# Nanobody variants against a KTSC domain-containing protein

The target is a KTSC domain-containing protein from Comamonadaceae.

Target sequence: MEETRFVSSALVKGTYEPAAQVLTLWFTSEPHQGYDFPGVPVQVWNGLCLARSAGSYYNDHIRDQYGNGFQPAFRPRRR

Starting nanobody, numbered sequentially along its chain: EVQLVESGGGLVQPGRSLTLSCAASGFTFSTAVMGWYRQAPGKQRELVALIRGGTTNYADSVKGRFTISRDNAKNSIYLQMNSLRPEDTALYYCAKQESHAGSQEPEYFDYWGQGTQVTVSS

This is the structural model for those sequences.
């Protein structure tokens, strides 16, 4: 599992499970609630981490593109 | 300790090619965001290229001419610079992001090499 924090007004942090291809994102509007995105290729995870704007990348490449069967993740983490 | 050591700079004529190398140590290389920045005299340090895993990103000014790559066995990244122009003259730095992502601003890269000079002159 990989984890990173984002320099973003929209995203707090994300985790990626390479074997399962599950991306989990925490949004600034709900910083204690993770949202799982299944079936995310590693290239999309890497692209999010490299983006000029993580929020814009999310909207353009992730939002509404991995949501079939999507459910909020219940994995709160202390800071 | 994180160490980044650049090499491969030099003086070349316009239209020629150079390859820069950056040898890295002291961190998990395969998952790091790394890249190349450059700074010309009197200008701010600017992005050239980034790499994470197999994914790359380029500044518009170098797209199609420069290629960033990595060799995990040698813990190294490379910058292949083709069709060099006088405006590519700069000190080129290897850089590694520490704990933040989703920004290309130099202030979010905590580790930098000493730089290697590239001079493109007729």
């Amino acid at each position: 599992m990989e984890e990173t924090r984002f320099v973003s007004s929209a995203l707090v942090k994300g985790t990626y499970e390479p074997a399962a291809q599950v991306l989990t994102l925490w949004f600034t509007s709900e910083p204690h609630q993770g949202y799982d995105f299944p079936g995310v290729p590693v290239q999309v995870w890497n692209g999010l981490c490299l983006a000029r704007s993580a929020g814009s990348y999310y909207n353009d490449h992730i939002r509404d593109q991995y949501g079939n069967g999507f459910q909020p993740a219940f994995r709160p983490r202390r800071r | 300790e994180v160490q980044l050591v650049e090499s491969g700079g030099g003086l070349v004529q316009p239209g020629r090619s150079l390859t820069l190398s950056c040898a890295a140590s002291g961190f998990t290389f395969s998952t790091a965001v790394m890249g190349w920045y450059r700074q010309a005299p009197g200008k701010q340090r600017e992005l050239v290229a980034l790499i994470r895993g197999g994914t790359t990103n380029y500044a518009d000014s170098v797209k199609g001419r420069f290629t960033i790559s990595r060799d995990n066995a040698k813990n190294s990244i490379y910058l292949q610079m083709n069709s060099l122009r006088p405006e590519d003259t700069a000190l080129y730095y290897c850089a590694k992001q520490e704990s933040h992502a989703g920004s290309q601003e130099p202030e979010y890269f905590d580790y930098w090499g000493q730089g290697t000079q590239v001079t493109v002159s007729s």

All structures and binding effects described here are computed rather than measured.

## 1. Q104P

What happens when proline replaces Gln104 in the binder's CDR3?

Result: Predicted affinity decreases sharply. Gln104 hydrogen-bonds to the backbone of target Leu50 and rests against target Ala51 and Arg52, whereas the variant cannot be placed reliably. Proline cannot donate that bond and may also distort the loop. The starting design remains the parent sequence.

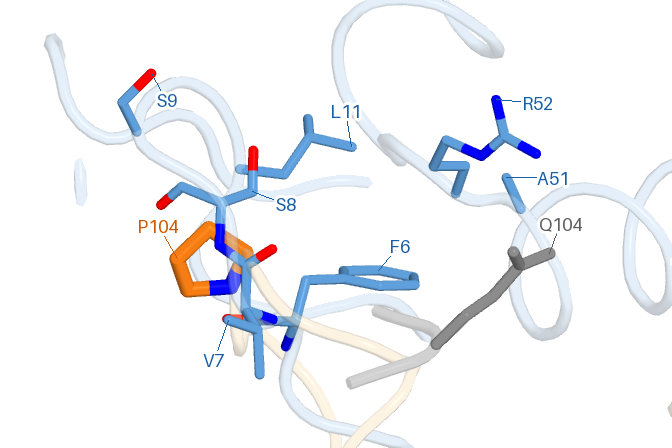
Q104P laid onto the parent's pose, with the old side chain gray, the new one orange and target residues, including Val7, Ala51 and Arg52, blue. Each close-up shows one of several predicted models, with close polar atoms joined by dashes; some don't hold up in repeat predictions, and the text doesn't count them.

## 2. Y108L

How does leucine fare in place of Tyr108 in the binder's CDR3?

Result: The variant ranks worse and is dropped. Tyr108 lies against target Val7, and with leucine the binding geometry becomes uncertain. Leucine is also hydrophobic, so the broad, flat shape of the ring may be what matters.

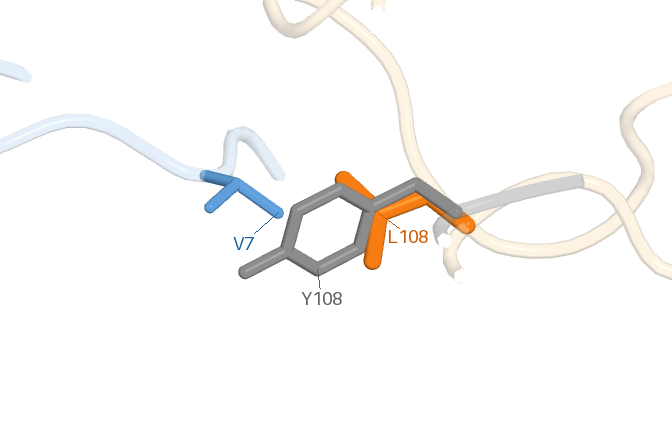
Y108L beside target Val7.

## 3. Q104D

What does aspartate do at binder position 104?

Result: Predicted affinity is lower, so glutamine stays. No dependable model of the complex emerges. Aspartate is shorter and lacks an amide donor, so it probably cannot reproduce glutamine's hydrogen bond to the backbone of target Leu50.

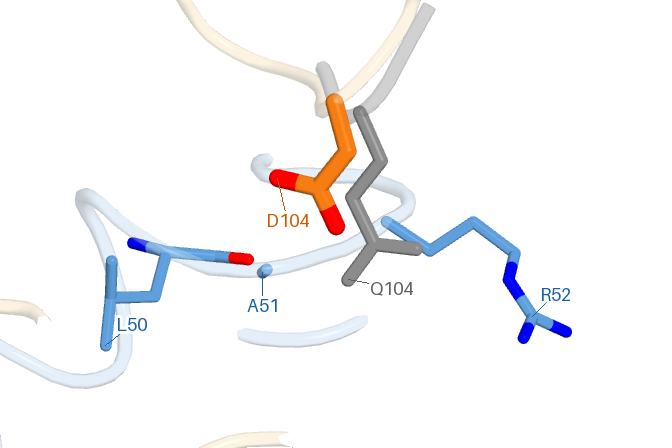
Q104D laid onto the parent's pose, with target Leu50, Ala51 and Arg52.

## 4. L50Y

What if Leu50 in the binder's CDR2 becomes tyrosine?

Result: There is a large predicted loss, and the parent sequence stands. Binder Leu50 makes a hydrophobic contact with the target's own Leu50. The variant's position is unresolved, but a longer, rigid side chain with a polar tip plausibly fits this spot poorly.

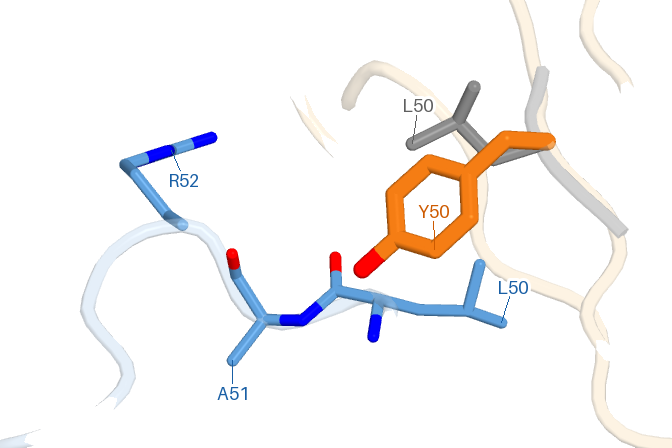
L50Y superimposed on the parent's pose, with target Leu50, Ala51 and Arg52.

## 5. G102L

How does the binder respond to leucine in place of CDR3 Gly102?

Result: It ranks far worse, and the mutation is discarded. Gly102 forms a backbone-to-backbone hydrogen bond with target Cys49, while the variant has no convincing bound arrangement. With the main chains so close, there may be too little room for leucine.

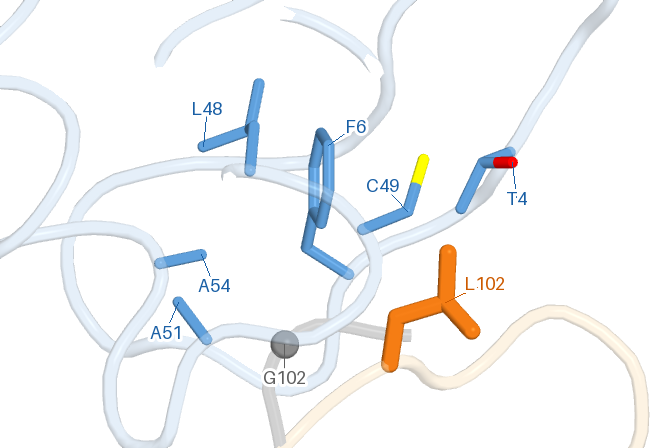
G102L among target residues including Thr4, Phe6 and Cys49.

## 6. Y108R

What comes of exchanging binder Tyr108 for arginine?

Result: Predicted affinity is much lower, so tyrosine is retained. The variant cannot be positioned with certainty. A flexible, charged side chain is probably a poorer partner for nonpolar target Val7 than either the original ring or leucine.

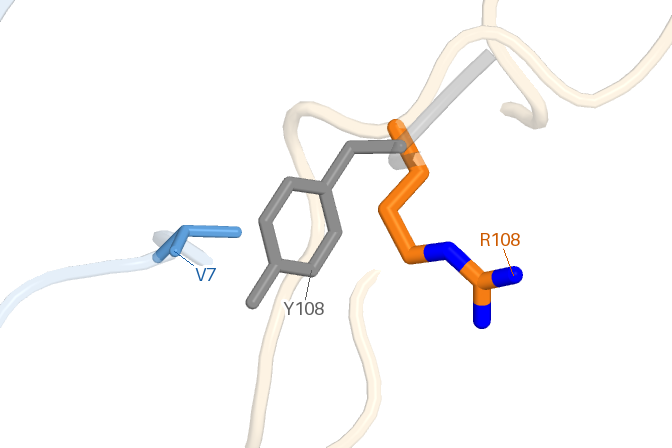
R108 of the Y108R variant laid onto the parent's pose, near target Val7.

## 7. A101I

What is the effect of isoleucine at Ala101 in the binder's CDR3?

Result: Predicted affinity increases greatly, and A101I joins the parent sequence. Ala101 forms main-chain hydrogen bonds with target Arg5 and Val7 and sits against target Phe6 and Cys49. Ile101 only grazes target Thr4, Arg5 and Val7, so its own contacts do not explain the gain.

The loop appears to settle differently, since the backbone of binder Gly102 now pairs with target Arg5 instead of Cys49. Beta-branched residues such as isoleucine favor an extended backbone, which might help the loop lie along this target strand.

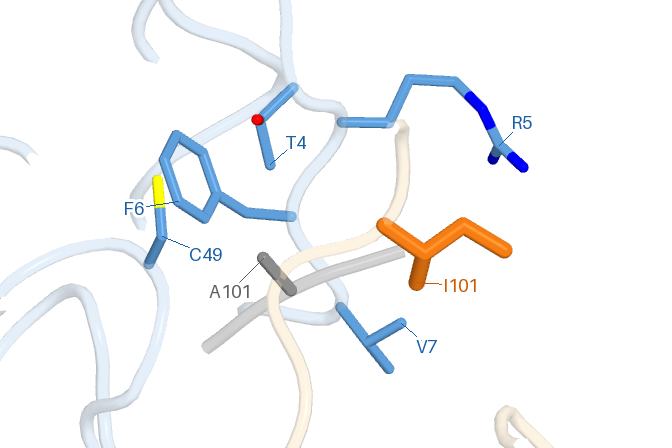
A101I with target Thr4, Arg5, Phe6, Val7 and Cys49.

## 8. G53A

With A101I in place, what happens when Gly53 in the binder's CDR2 becomes alanine?

Result: The variant ranks far worse and is set aside. Gly53 makes only glancing contact with target Asn46, and the alanine variant yields no trustworthy complex. That faint contact explains little, though the loop may need a backbone shape that glycine adopts more easily.

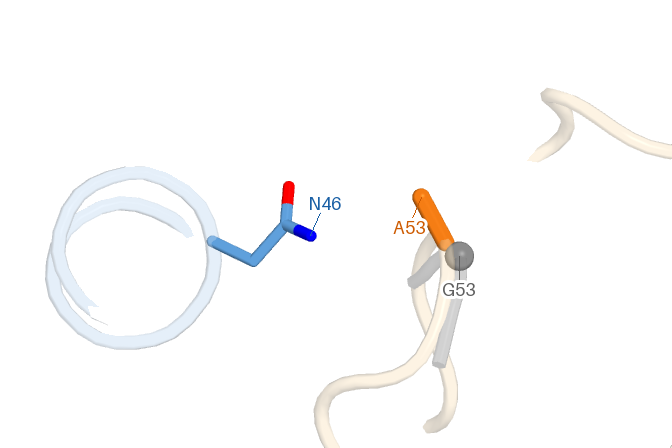
G53A laid onto the parent's pose, beside target Asn46.

## 9. I101E

How does glutamate compare with isoleucine at binder position 101?

Result: It brings a large predicted loss, so Ile101 stays. The light contacts with target Thr4, Arg5 and Val7 give way to an ill-defined binding mode. A nearby arginine does not guarantee a useful salt bridge, and the charge may be unwelcome beside target Val7.

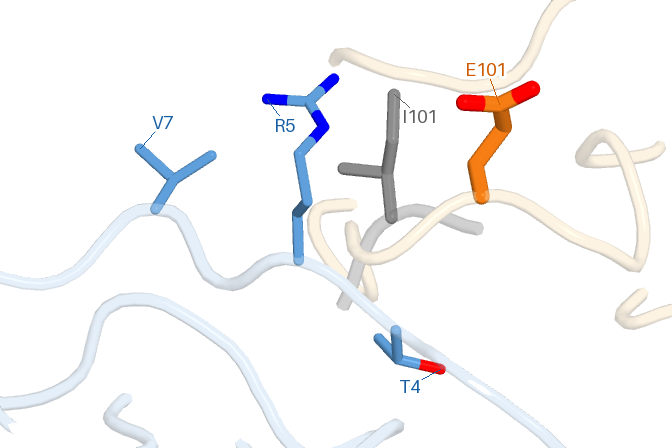
I101E superimposed on the parent's pose, with target Thr4, Arg5 and Val7.

## 10. T55Y

What does tyrosine do in place of Thr55 in the binder's CDR2?

Result: Predicted affinity decreases steeply, leaving the parent sequence unchanged. Thr55 hydrogen-bonds to target Asn46 and nestles against both Asn46 and Leu50 on the target helix. The variant's placement is doubtful. Tyrosine carries its hydroxyl much farther out, so it probably gives up that bond while crowding the helix.

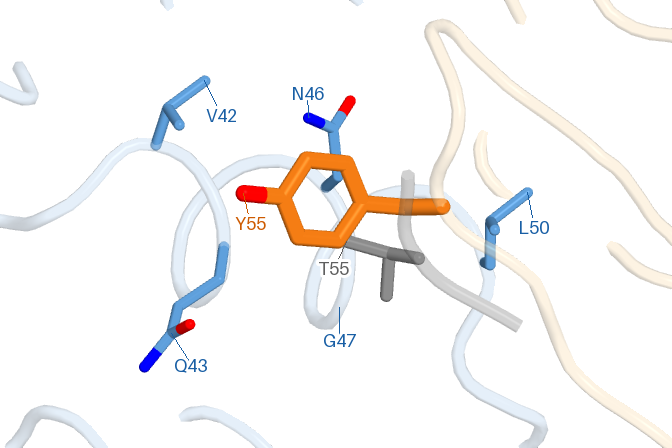
T55Y with target residues including Gln43, Asn46 and Leu50.

## 11. G102L

How does leucine at binder position 102 fare now that its neighbor is Ile101?

Result: Again it ranks far worse and is dropped. In this parent sequence Gly102 pairs with the backbone of target Arg5, and the variant once more lacks a reliable fit. Leucine seems too bulky for either arrangement of the loop.

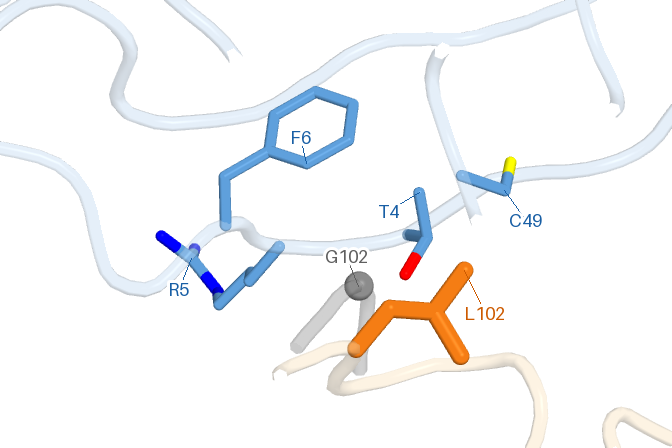
G102L with target Thr4, Arg5, Phe6 and Cys49.

## 12. R52S

What if serine replaces Arg52 in the binder's CDR2?

Result: Predicted affinity is far lower, and serine is not kept. Binder Arg52 forms a salt bridge with target Glu2, hydrogen-bonds to target Asn46 and lies across target Asn46, Cys49 and Leu50. Ser52 bonds to Asn46 through its backbone and packs only against target Leu50. A new contact between binder His100 and target Thr4 does not compensate. Reduced coverage of the helix is a likely cause.

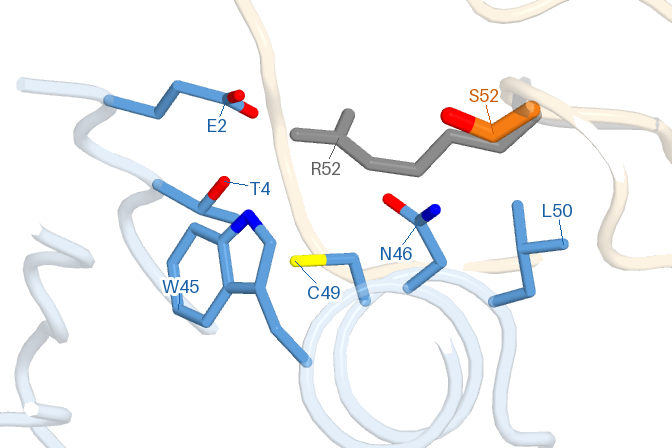
R52S with target residues including Glu2, Asn46, Cys49 and Leu50.

## 13. R52L

What if leucine replaces binder Arg52 instead?

Result: Predicted affinity is higher, and the parent sequence becomes R52L/A101I. Leu52 gives up the salt bridge to target Glu2 but still covers target Asn46, Cys49 and Leu50, with a hydrogen bond from its backbone to Asn46. Binder His100 again picks up target Thr4.

Serine and leucine both lose the salt bridge and gain the His100 contact, yet they move the ranking in opposite directions. This suggests that nonpolar packing against the helix matters more here than charge.

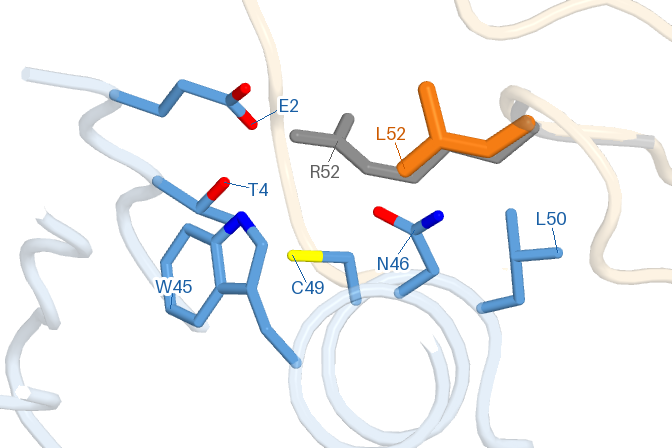
R52L with target residues including Glu2, Asn46, Cys49 and Leu50.

## 14. G54N

What follows when Gly54 in the binder's CDR2 becomes asparagine?

Result: Predicted affinity is essentially unchanged, and the parent sequence keeps glycine. Neither residue makes a lasting contact with the target, which probably explains why the added polar side chain is tolerated.

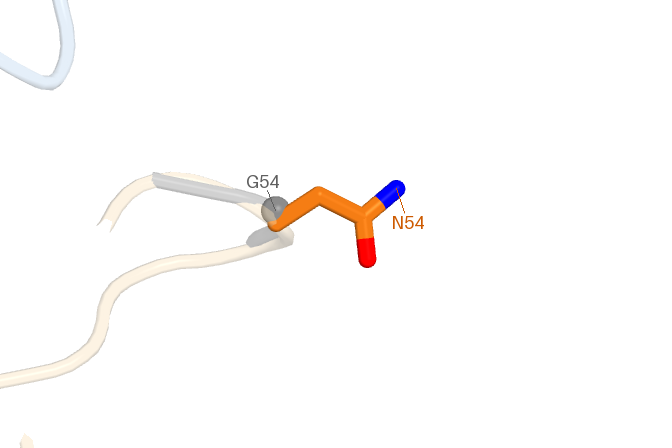
G54N, with no target residue close enough to be drawn.

## 15. Y108F

How does phenylalanine compare with tyrosine at binder position 108?

Result: The two rank about the same, and Tyr108 stays. Both rings rest on target Val7, so the hydroxyl appears dispensable. Together with the predicted losses for leucine and arginine, this points to the aromatic ring as the useful feature.

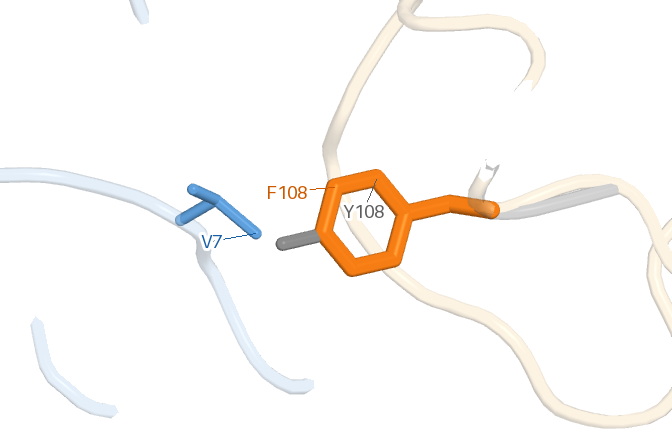
Y108F beside target Val7.

## 16. G102D

What is the effect of aspartate in place of binder Gly102?

Result: A large predicted loss follows, and the mutation is dropped. Glycine pairs with the main chain of target Arg5, but the variant settles into no clear bound position. Aspartate would probably push both bulk and a poorly solvated charge toward target Phe6 and Cys49.

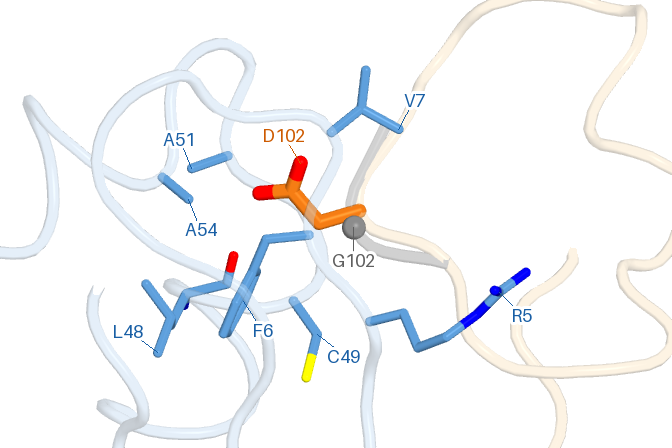
G102D among target residues including Arg5, Phe6 and Cys49.

## 17. L50V

What happens when binder Leu50 in CDR2 is shortened to valine?

Result: The variant ranks far worse, so leucine remains. Val50 still touches target Leu50, which gains a contact with binder Thr55 and loses one with binder Asn57. These shifts do not readily account for so large an effect, though valine may fill the space less snugly.

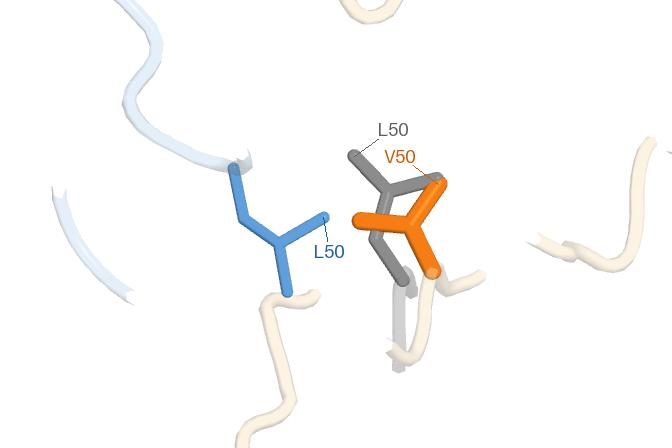
Binder mutation L50V beside target Leu50.

## 18. G102A

What does alanine do in place of binder Gly102?

Result: There is a predicted gain, and G102A enters the parent sequence. Ala102 keeps the main-chain pairing with target Arg5, adds a hydrogen bond from its backbone to target Thr4 and tucks against target Phe6 and Cys49. Elsewhere, binder Val33 and Thr55 gain contact with target Leu50, while binder His100 trades its packing against target Thr4 for a hydrogen bond to the backbone of target Glu3. A methyl group seems to fill a small nonpolar space that cannot accept leucine or aspartate.

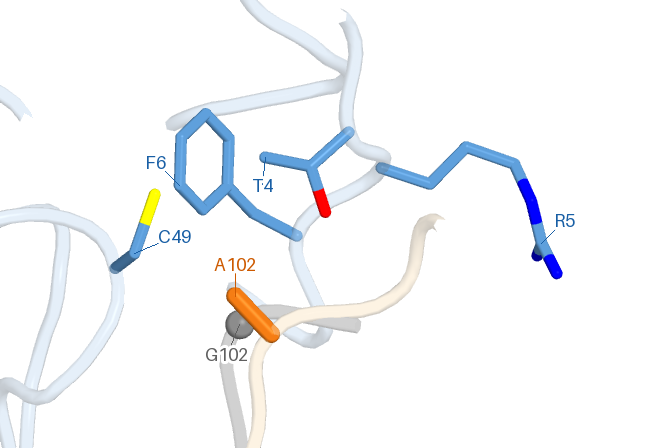
G102A with target Thr4, Arg5, Phe6 and Cys49.

## What does this target want from a binder?

The best design overall is R52L/A101I/G102A, which ranks far better than the start and has a confidently predicted interface.

Final sequence: EVQLVESGGGLVQPGRSLTLSCAASGFTFSTAVMGWYRQAPGKQRELVALILGGTTNYADSVKGRFTISRDNAKNSIYLQMNSLRPEDTALYYCAKQESHIASQEPEYFDYWGQGTQVTVSS

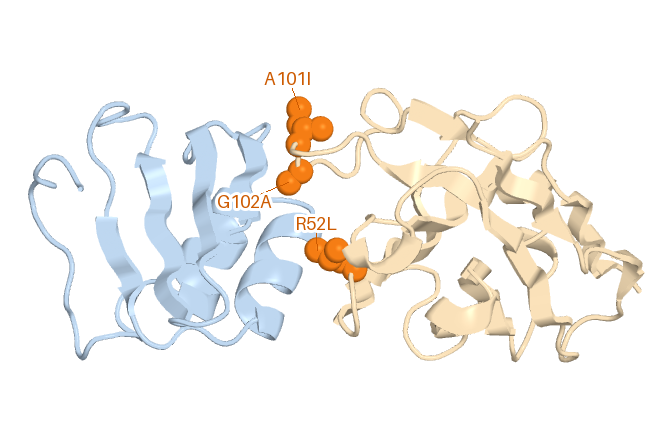
The whole final complex, with the target pale blue, the binder pale orange and the side chains that differ from the start as orange spheres.

The predictions favor close, largely nonpolar packing on the target helix. Binder Val33, Leu50, Leu52, Thr55 and Asn57 surround target Leu50, while Thr55 and the backbone of Leu52 hydrogen-bond to target Asn46. Of the residues tried, leucine is preferred at binder positions 50 and 52, glycine at 53 and threonine at 55.

Along the target strand, they favor hydrogen bonds from the backbone of binder residues 100 to 102 to target Thr4 and Arg5. Branched, hydrophobic Ile101 lies against target Arg5 and Val7 in the final model, and small Ala102 meets target Phe6 and Cys49. Binder position 104 does best with glutamine, which reaches the backbone of target Leu50, and position 108 with an aromatic ring, which joins binder Ser103 against target Val7.

In the binder, the predictions disfavor acidic residues at 101, 102 and 104, proline at 104, bulky side chains at 55 and 102, alanine at 53, serine at 52, tyrosine or valine at 50, and loss of the ring at 108.